Target, a gammaproteobacterial integrase (possibly a single domain): MKPLLLEIHRITNGYARKGGKDNRAQQQRRMLAFGEFCIAQGAHSLGQVGGKHVIRYYRSEPMAELSDRTREAHYYALKQLWKLAEKQGCPPKPFTAERRQLPKQNR

Starting nanobody: QVQLVESGGGLVQAGDSLRLSCAASGRTIENFKLGWFRQAPGKERERVASIWWRYGLVDYADSVKGRFTISRDNAKRTLYLQMNTLKPEDTAVYYCAAWDFSNNRYWGQGTQVTVSS

Structure prediction before any mutation:
Amino acid sequence: MKPLLLEIHRITNGYARKGGKDNRAQQQRRMLAFGEFCIAQGAHSLGQVGGKHVIRYYRSEPMAELSDRTREAHYYALKQLWKLAEKQGCPPKPFTAERRQLPKQNR
Amino acid sequence: QVQLVESGGGLVQAGDSLRLSCAASGRTIENFKLGWFRQAPGKERERVASIWWRYGLVDYADSVKGRFTISRDNAKRTLYLQMNTLKPEDTAVYYCAAWDFSNNRYWGQGTQVTVSS
Repeated sequence: MKPLLLEIHRITNGYARKGGKDNRAQQQRRMLAFGEFCIAQGAHSLGQVGGKHVIRYYRSEPMAELSDRTREAHYYALKQLWKLAEKQGCPPKPFTAERRQLPKQNR
Repeated sequence: QVQLVESGGGLVQAGDSLRLSCAASGRTIENFKLGWFRQAPGKERERVASIWWRYGLVDYADSVKGRFTISRDNAKRTLYLQMNTLKPEDTAVYYCAAWDFSNNRYWGQGTQVTVSS
């Protein structure tokens, strides 16, 4: 198993076991699917994963064709991943960069 | 390369069930998303259902949720669509598709489903 996926498993297994049967285990699978994408982008650890990976993920064709409800469910999984990984803030909202012309903003 | 071949289409009555199959051959598909699209005459192709092969994560269009079930058999490399409580509005050519995160996309030839009232 790739190191990034092992890291995700390690920090999320407790979360996945504590939830109602399917919900948290399904959220963990969403986190792992995002991890696969991040590996394809060249990331080897959660420390190398950031908001740019979330934006690229949601622009990829597999994510772009999902229903709004399912895209939202994936986003909530990423929020939980940020929390469990002790990352600052929240991941970017899935449609912000695609939906409007944003003013020039500092990150 | 991935080749996709659909089967299981046909003519049925409203309320009936039908099961579509999509056999995948060629390269490994574990890191692919597979799914079903449909196109009725004079309409744009629309999304029906999809599944992340490795993780089993599913997504359904609102119009089919609760009636259709997508699944896969990893040993047979086969994607399924179980269609229950069929309606005339489900009449379309159904296409199997596969995507990866490098934006490669593959399509099957399609199989006709016709639901009479």

The site is largely helical. The nanobody's CDR2 loop lies against target residues Arg29 to Glu36 and Leu66 to Thr70, while CDR3 meets target Phe37, Tyr57, Pro62 and the acidic pair Glu61 and Glu65. All structures and binding effects here are computed, not measured. Numbering is sequential along each chain and follows no antibody scheme. Mutations are always in the nanobody, and each trial is built on and compared with the template, the best design so far.

Trial 1 enters p.Lys33Met, p.Trp52Ser, p.Asp100Trp and p.Asn103Arg; relative to the template, predicted binding deteriorates sharply. Binder Lys33 and Asn103 had hydrogen-bonded to the target backbone, and Trp52 had covered target Ala33, Pro62, Met63 and Leu66. No reliable pose emerges, possibly because serine cannot cover that nonpolar patch.

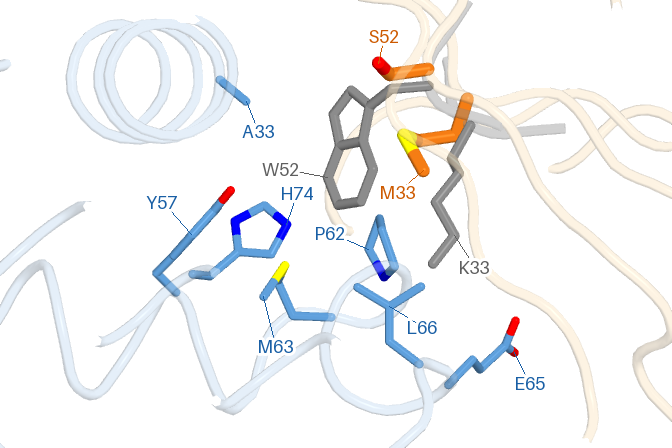
p.Lys33Met and p.Trp52Ser near target Pro62 and Leu66, with old side chains gray, new ones orange and target residues blue. Throughout, dashed lines are the polar contacts of just the one model drawn; only those that persist from model to model count as bonds in the text.

Trial 2 evaluates p.Ser50Thr, p.Trp52Tyr, p.Val58Ile and p.Asp100Gln, and the result is a much looser predicted binder. Binder Tyr52 hydrogen-bonds to target Glu36 but leaves Pro62, Met63 and Leu66. The pose shifts and CDR3 loses contacts, which the new bond apparently cannot offset.

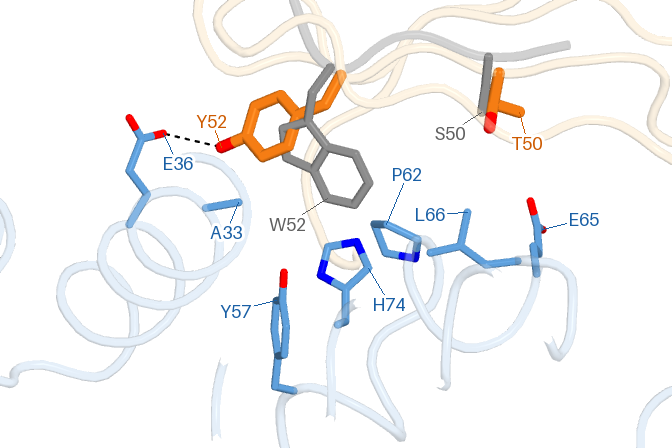
p.Trp52Tyr and p.Ser50Thr near target Glu36 and Leu66.

In trial 3, the expectation is that p.Leu57Gln and p.Asp59Gln greatly weaken binding. Binder Leu57 had rested on target Arg29 and Arg30, and binder Asp59 had hydrogen-bonded to target Ser67 and Thr70. The new pose is uncertain, but a longer, neutral glutamine may fit those bonds poorly.

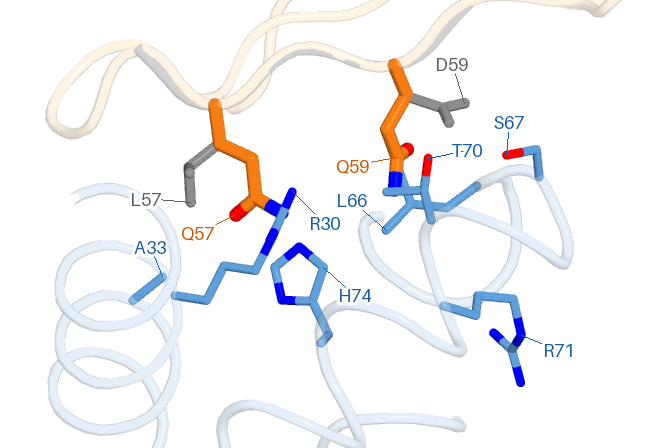
p.Asp59Gln and p.Leu57Gln laid onto the template pose, near target Arg30, Ser67 and Thr70.

In trial 4, p.Val58Ile and p.Phe101Asp weaken modelled binding severely. Binder Phe101 had packed against target Phe37, Tyr57, Ser60 and Pro62, whereas aspartate only grazes target Ala40. A charge probably suits this largely nonpolar patch badly.

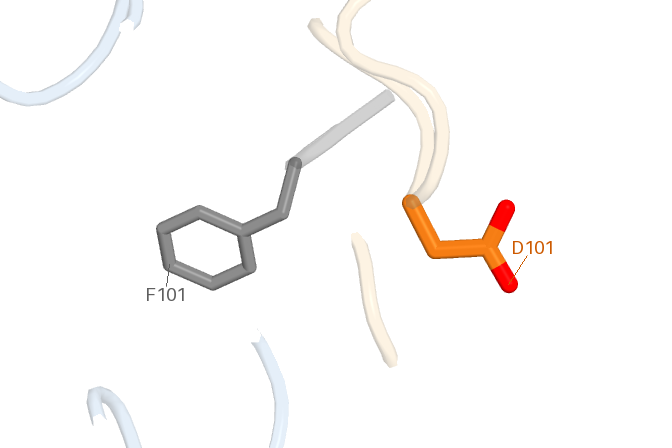
p.Phe101Asp, with the old binder laid onto the new pose and no target residue close enough to draw.

Placed in the template for trial 5, p.Leu57Asp and p.Asp59Tyr shift predicted binding very unfavorably. The complex cannot be modelled with confidence. A bulky tyrosine plausibly disrupts the hydrogen bonds to target Ser67 and Thr70, while leucine's packing is also removed.

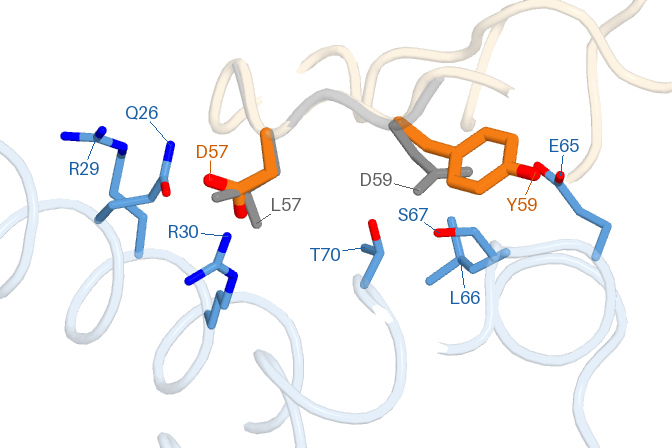
p.Leu57Asp and p.Asp59Tyr laid onto the template pose, near target Arg30 and Ser67.

For trial 6, p.Val58Thr with p.Phe101Ile, the computed call is better. Binder Ile101 keeps target Phe37 and exchanges Tyr57, Ser60 and Pro62 for Glu36 and Ala40, suggesting that an aliphatic group can also serve here. Binder Thr58, like valine, only brushes target Thr70. Neither mutation is isolated, and both carry forward.

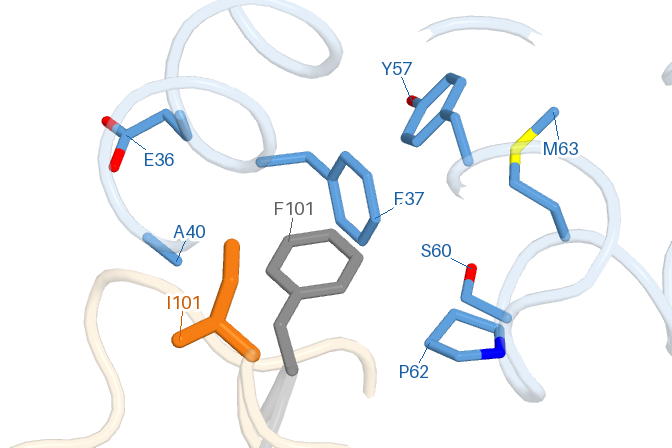
p.Phe101Ile near target Glu36, Phe37 and Ala40.

Trial 7 enters p.Trp52Leu and p.Trp99Phe; predicted binding persists about unchanged. Binder Leu52 only skims the patch that tryptophan covered, and Phe99 packs against target Glu61 instead of Pro62 and Glu65. New hydrogen bonds from binder Lys33 to the target backbone may compensate. The template stays.

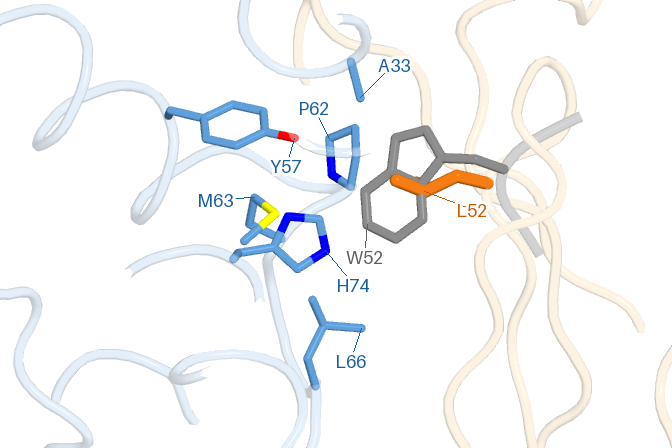
p.Trp52Leu near target Pro62, Met63 and Leu66.

Trial 8 evaluates p.Arg54Ser, p.Tyr55Trp, p.Ile101Phe and p.Arg105Ser, giving a looser predicted binder. Binder Trp55 keeps tyrosine's contacts and Phe101 regains its earlier ones. The serines, however, give up salt bridges to target Glu36, Glu61 and Glu65, a likely cost despite new bridges to Glu65 from elsewhere.

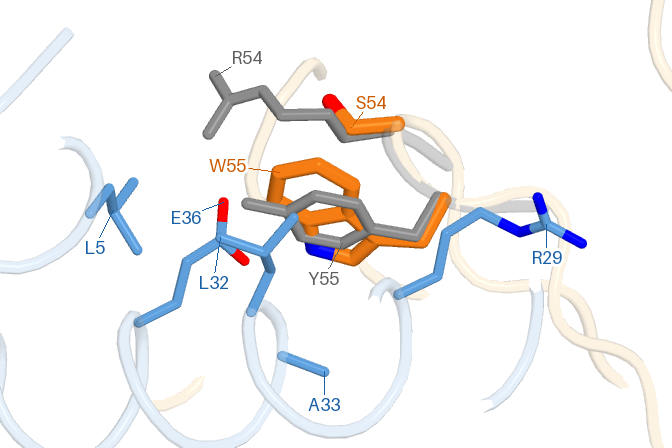
p.Tyr55Trp and p.Arg54Ser near target Arg29 and Glu36.

In trial 9, p.Asn31Tyr, p.Leu57Glu, p.Asp59Glu and p.Arg105Gly are expected to weaken binding greatly. No dependable pose is found. Glycine cannot replace arginine's bridges to target Glu61 and Glu65, and binder Glu59, though still acidic, may be too long for aspartate's hydrogen bonds.

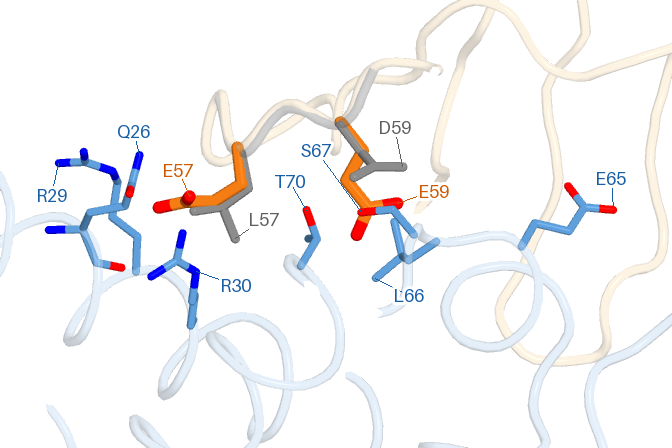
p.Asp59Glu and p.Leu57Glu laid onto the template pose, near target Arg30 and Thr70.

In trial 11's predecessor, trial 10, p.Lys33Phe and p.Leu57Asp strongly weaken computed binding. Binder Asp57 gains a salt bridge to target Arg30 and hydrogen bonds to Gln26 and His74. These seem not to repay the loss of leucine's packing and of lysine's bond to the target Pro62 backbone.

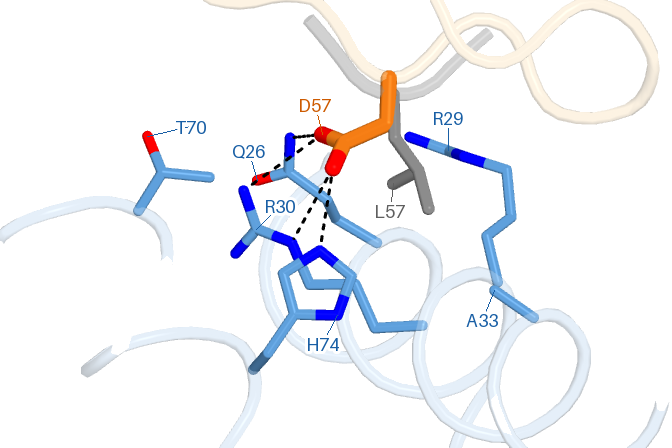
p.Leu57Asp near target Gln26, Arg30 and His74.

Placed in the template for trial 11, p.Tyr55Gly and p.Arg105Thr shift predicted binding very unfavorably. Binder Tyr55 had lain across target Arg29, Leu32, Ala33 and Glu36. Removing that ring along with arginine's salt bridges may explain why no clear pose remains.

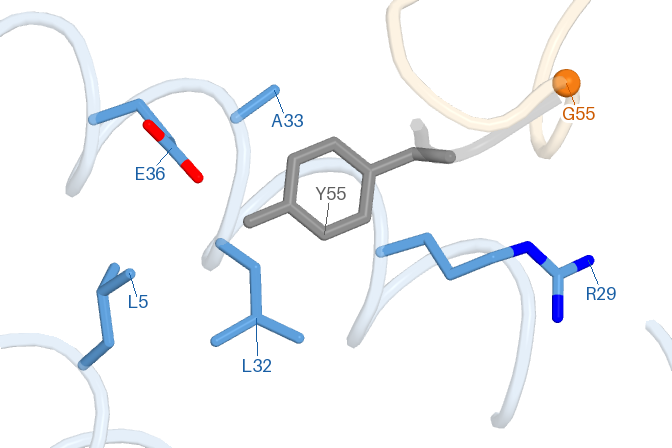
p.Tyr55Gly laid onto the template pose, near target Leu32 and Glu36.

For trial 12, p.Asn31Gly with p.Tyr55Trp, the computed call is better. Binder Trp55 loses a backbone hydrogen bond to target Arg29 but keeps the bond to Glu36 and reaches Leu5, plausibly burying more nonpolar surface. Binder position 31 remains peripheral, though a contribution cannot be excluded. Both mutations join the template.

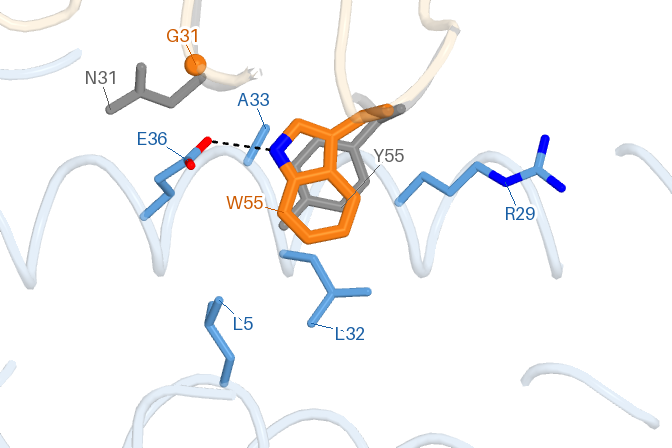
p.Tyr55Trp and p.Asn31Gly near target Leu5, Leu32 and Glu36.

Trial 13 enters p.Lys33Leu, p.Trp52Phe, p.Trp99Leu and p.Arg105Ala; modelled binding stays about level. Salt bridges to target Glu61 and Glu65 disappear, while binder Leu33 reaches target Leu66, and binder Leu99 and Ala105 meet target Pro103. Added packing may balance the lost charge pairs. The template is retained.

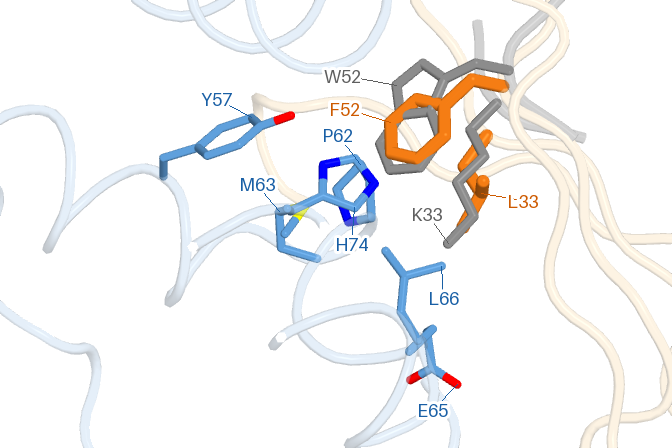
p.Trp52Phe and p.Lys33Leu near target Pro62 and Leu66.

Trial 14 evaluates p.Lys33Leu, p.Trp99Arg, p.Ile101Phe and p.Arg105Tyr, and the result is a tighter predicted binder. Binder Arg99 takes over Lys33's salt bridge to target Glu65, while leucine packs against target Pro62 and Leu66. Binder Phe101 returns to its aromatic patch. Binder Tyr105 gives up the bridge to target Glu61 but lies along Glu61, Glu65, Pro103 and Arg107, hydrogen-bonding to Glu65 and, backbone to backbone, to Arg107. Wider contact with the target's C-terminal loop may help, and all four mutations carry forward.

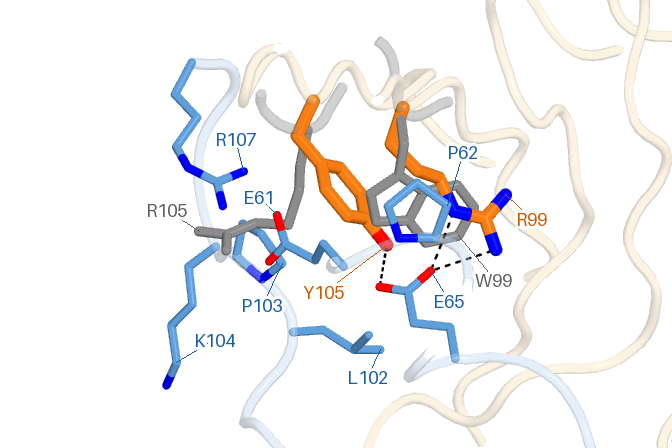
p.Arg105Tyr and p.Trp99Arg near target Glu65, Pro103 and Arg107.

In trial 15, the expectation is that p.Arg99Asp and p.Tyr105Phe greatly weaken binding. Aspartate loses the bridge to target Glu65 and sits near Glu61, where it is probably repelled. Phenylalanine lacks the hydroxyl for bonding to target Glu65 and also loses contact with Arg107.

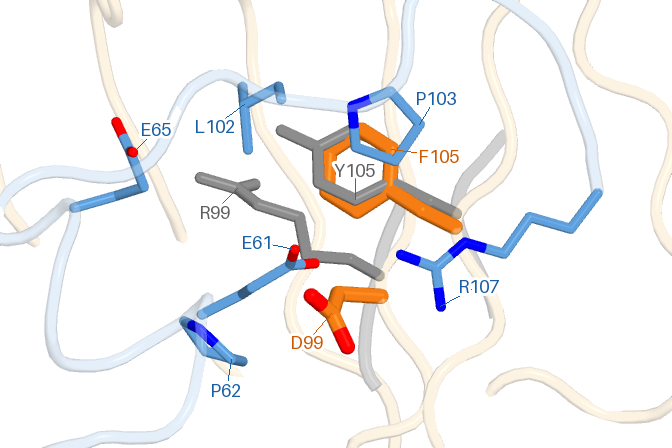
p.Tyr105Phe and p.Arg99Asp near target Glu61 and Glu65.

In trial 16, p.Leu33Phe and p.Leu57Tyr weaken predicted binding severely. Binder Phe33 loses target Leu66, and the new tyrosine leaves target Gln26, Arg29 and Arg30 for Ala33 and His74. The rings may be too bulky where leucine fits.

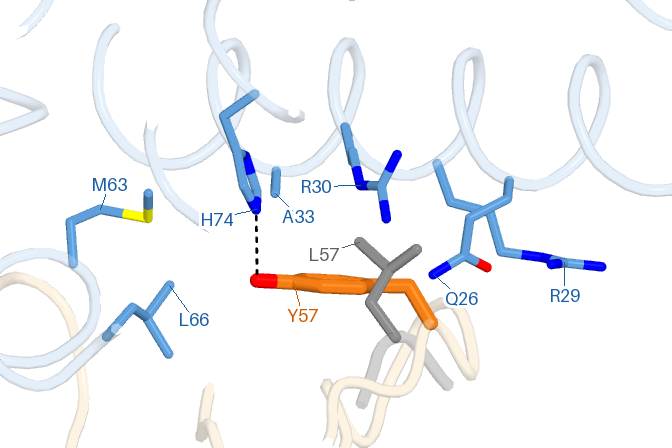
p.Leu57Tyr near target Arg30, Ala33 and His74.

Placed in the template for trial 17, p.Arg54Tyr, p.Phe101Tyr, p.Tyr105His and p.Tyr106Leu shift modelled binding very unfavorably. Binder Tyr101 keeps most of phenylalanine's packing. The likelier costs are the lost salt bridge to target Glu36 and lost contacts with target Glu65, Leu102, Pro103, Asn106 and Arg107.

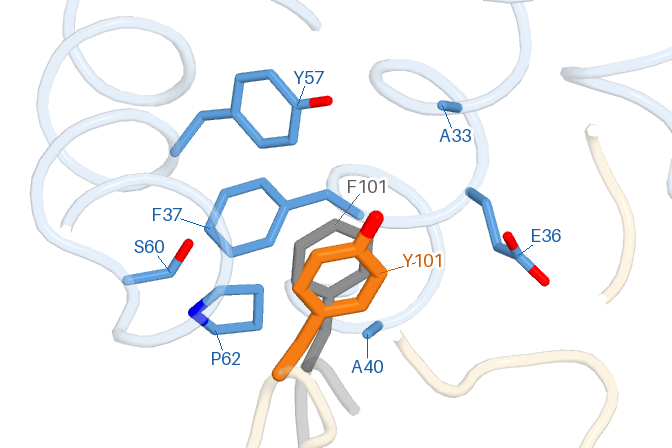
p.Phe101Tyr near target Phe37, Tyr57 and Pro62.

For trial 18, combining p.Leu33Tyr, p.Leu57Asp, p.Asp100Glu and p.Phe101Trp, the computed call is far worse. Binder Tyr33 loses target Leu66, binder Trp101 loses target Ser60, and the framework releases target Leu102. Binder Asp57 again pairs with target Arg30, apparently without making up the difference.

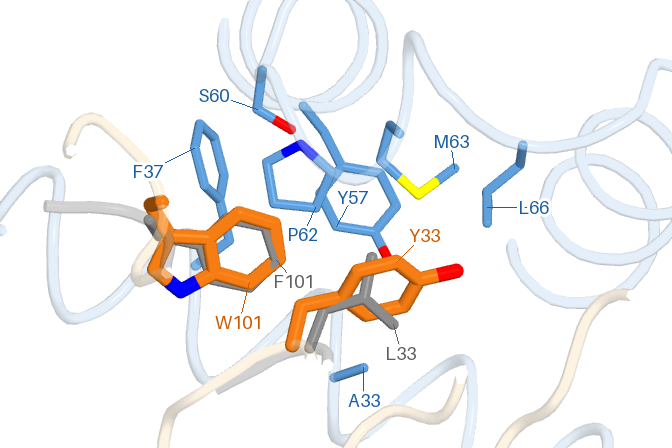
p.Phe101Trp and p.Leu33Tyr near target Phe37, Pro62 and Leu66.

The best design is that of trial 14, predicted to bind far better than the start, with a confidently modelled interface. It carries p.Asn31Gly, p.Lys33Leu, p.Tyr55Trp, p.Val58Thr, p.Trp99Arg and p.Arg105Tyr.

Final nanobody: QVQLVESGGGLVQAGDSLRLSCAASGRTIEGFLLGWFRQAPGKERERVASIWWRWGLTDYADSVKGRFTISRDNAKRTLYLQMNTLKPEDTAVYYCAARDFSNNYYWGQGTQVTVSS

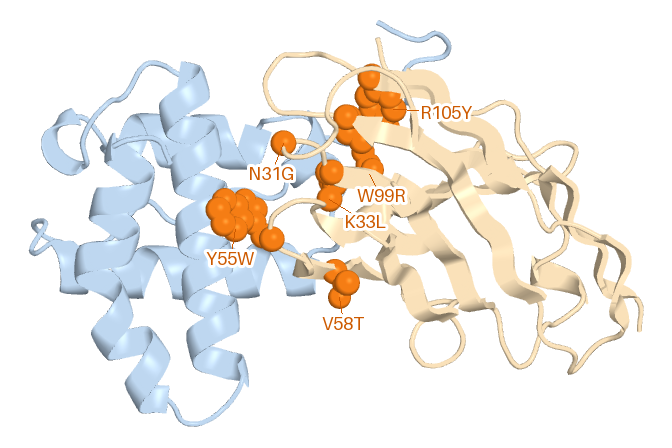
The final complex, with the target pale blue, the binder pale orange and side chains that differ from the start as orange spheres.

Because every trial combines mutations, preferences at single positions are inferences. In CDR2, the predictions favor arginine at 54 to pair with target Glu36, tryptophan at 55 over target Leu5, Leu32 and Ala33, leucine at 57 against target Arg29 and Arg30, and aspartate at 59 for target Ser67 and Thr70. Binder position 52 appears to accept several sizeable hydrophobic side chains, and leucine at 33 suits target Pro62 and Leu66.

In CDR3, the predictions favor phenylalanine or isoleucine at 101 against target Phe37, arginine at 99 for target Glu65, and tyrosine at 105 to span Glu65 and the target's C-terminal loop. On the binder, they argue against acids at 57, 99 or 101, aromatic rings at 33 or 57, serine or tyrosine at 52, removing the ring at 55, and replacing Arg54 or Asp59.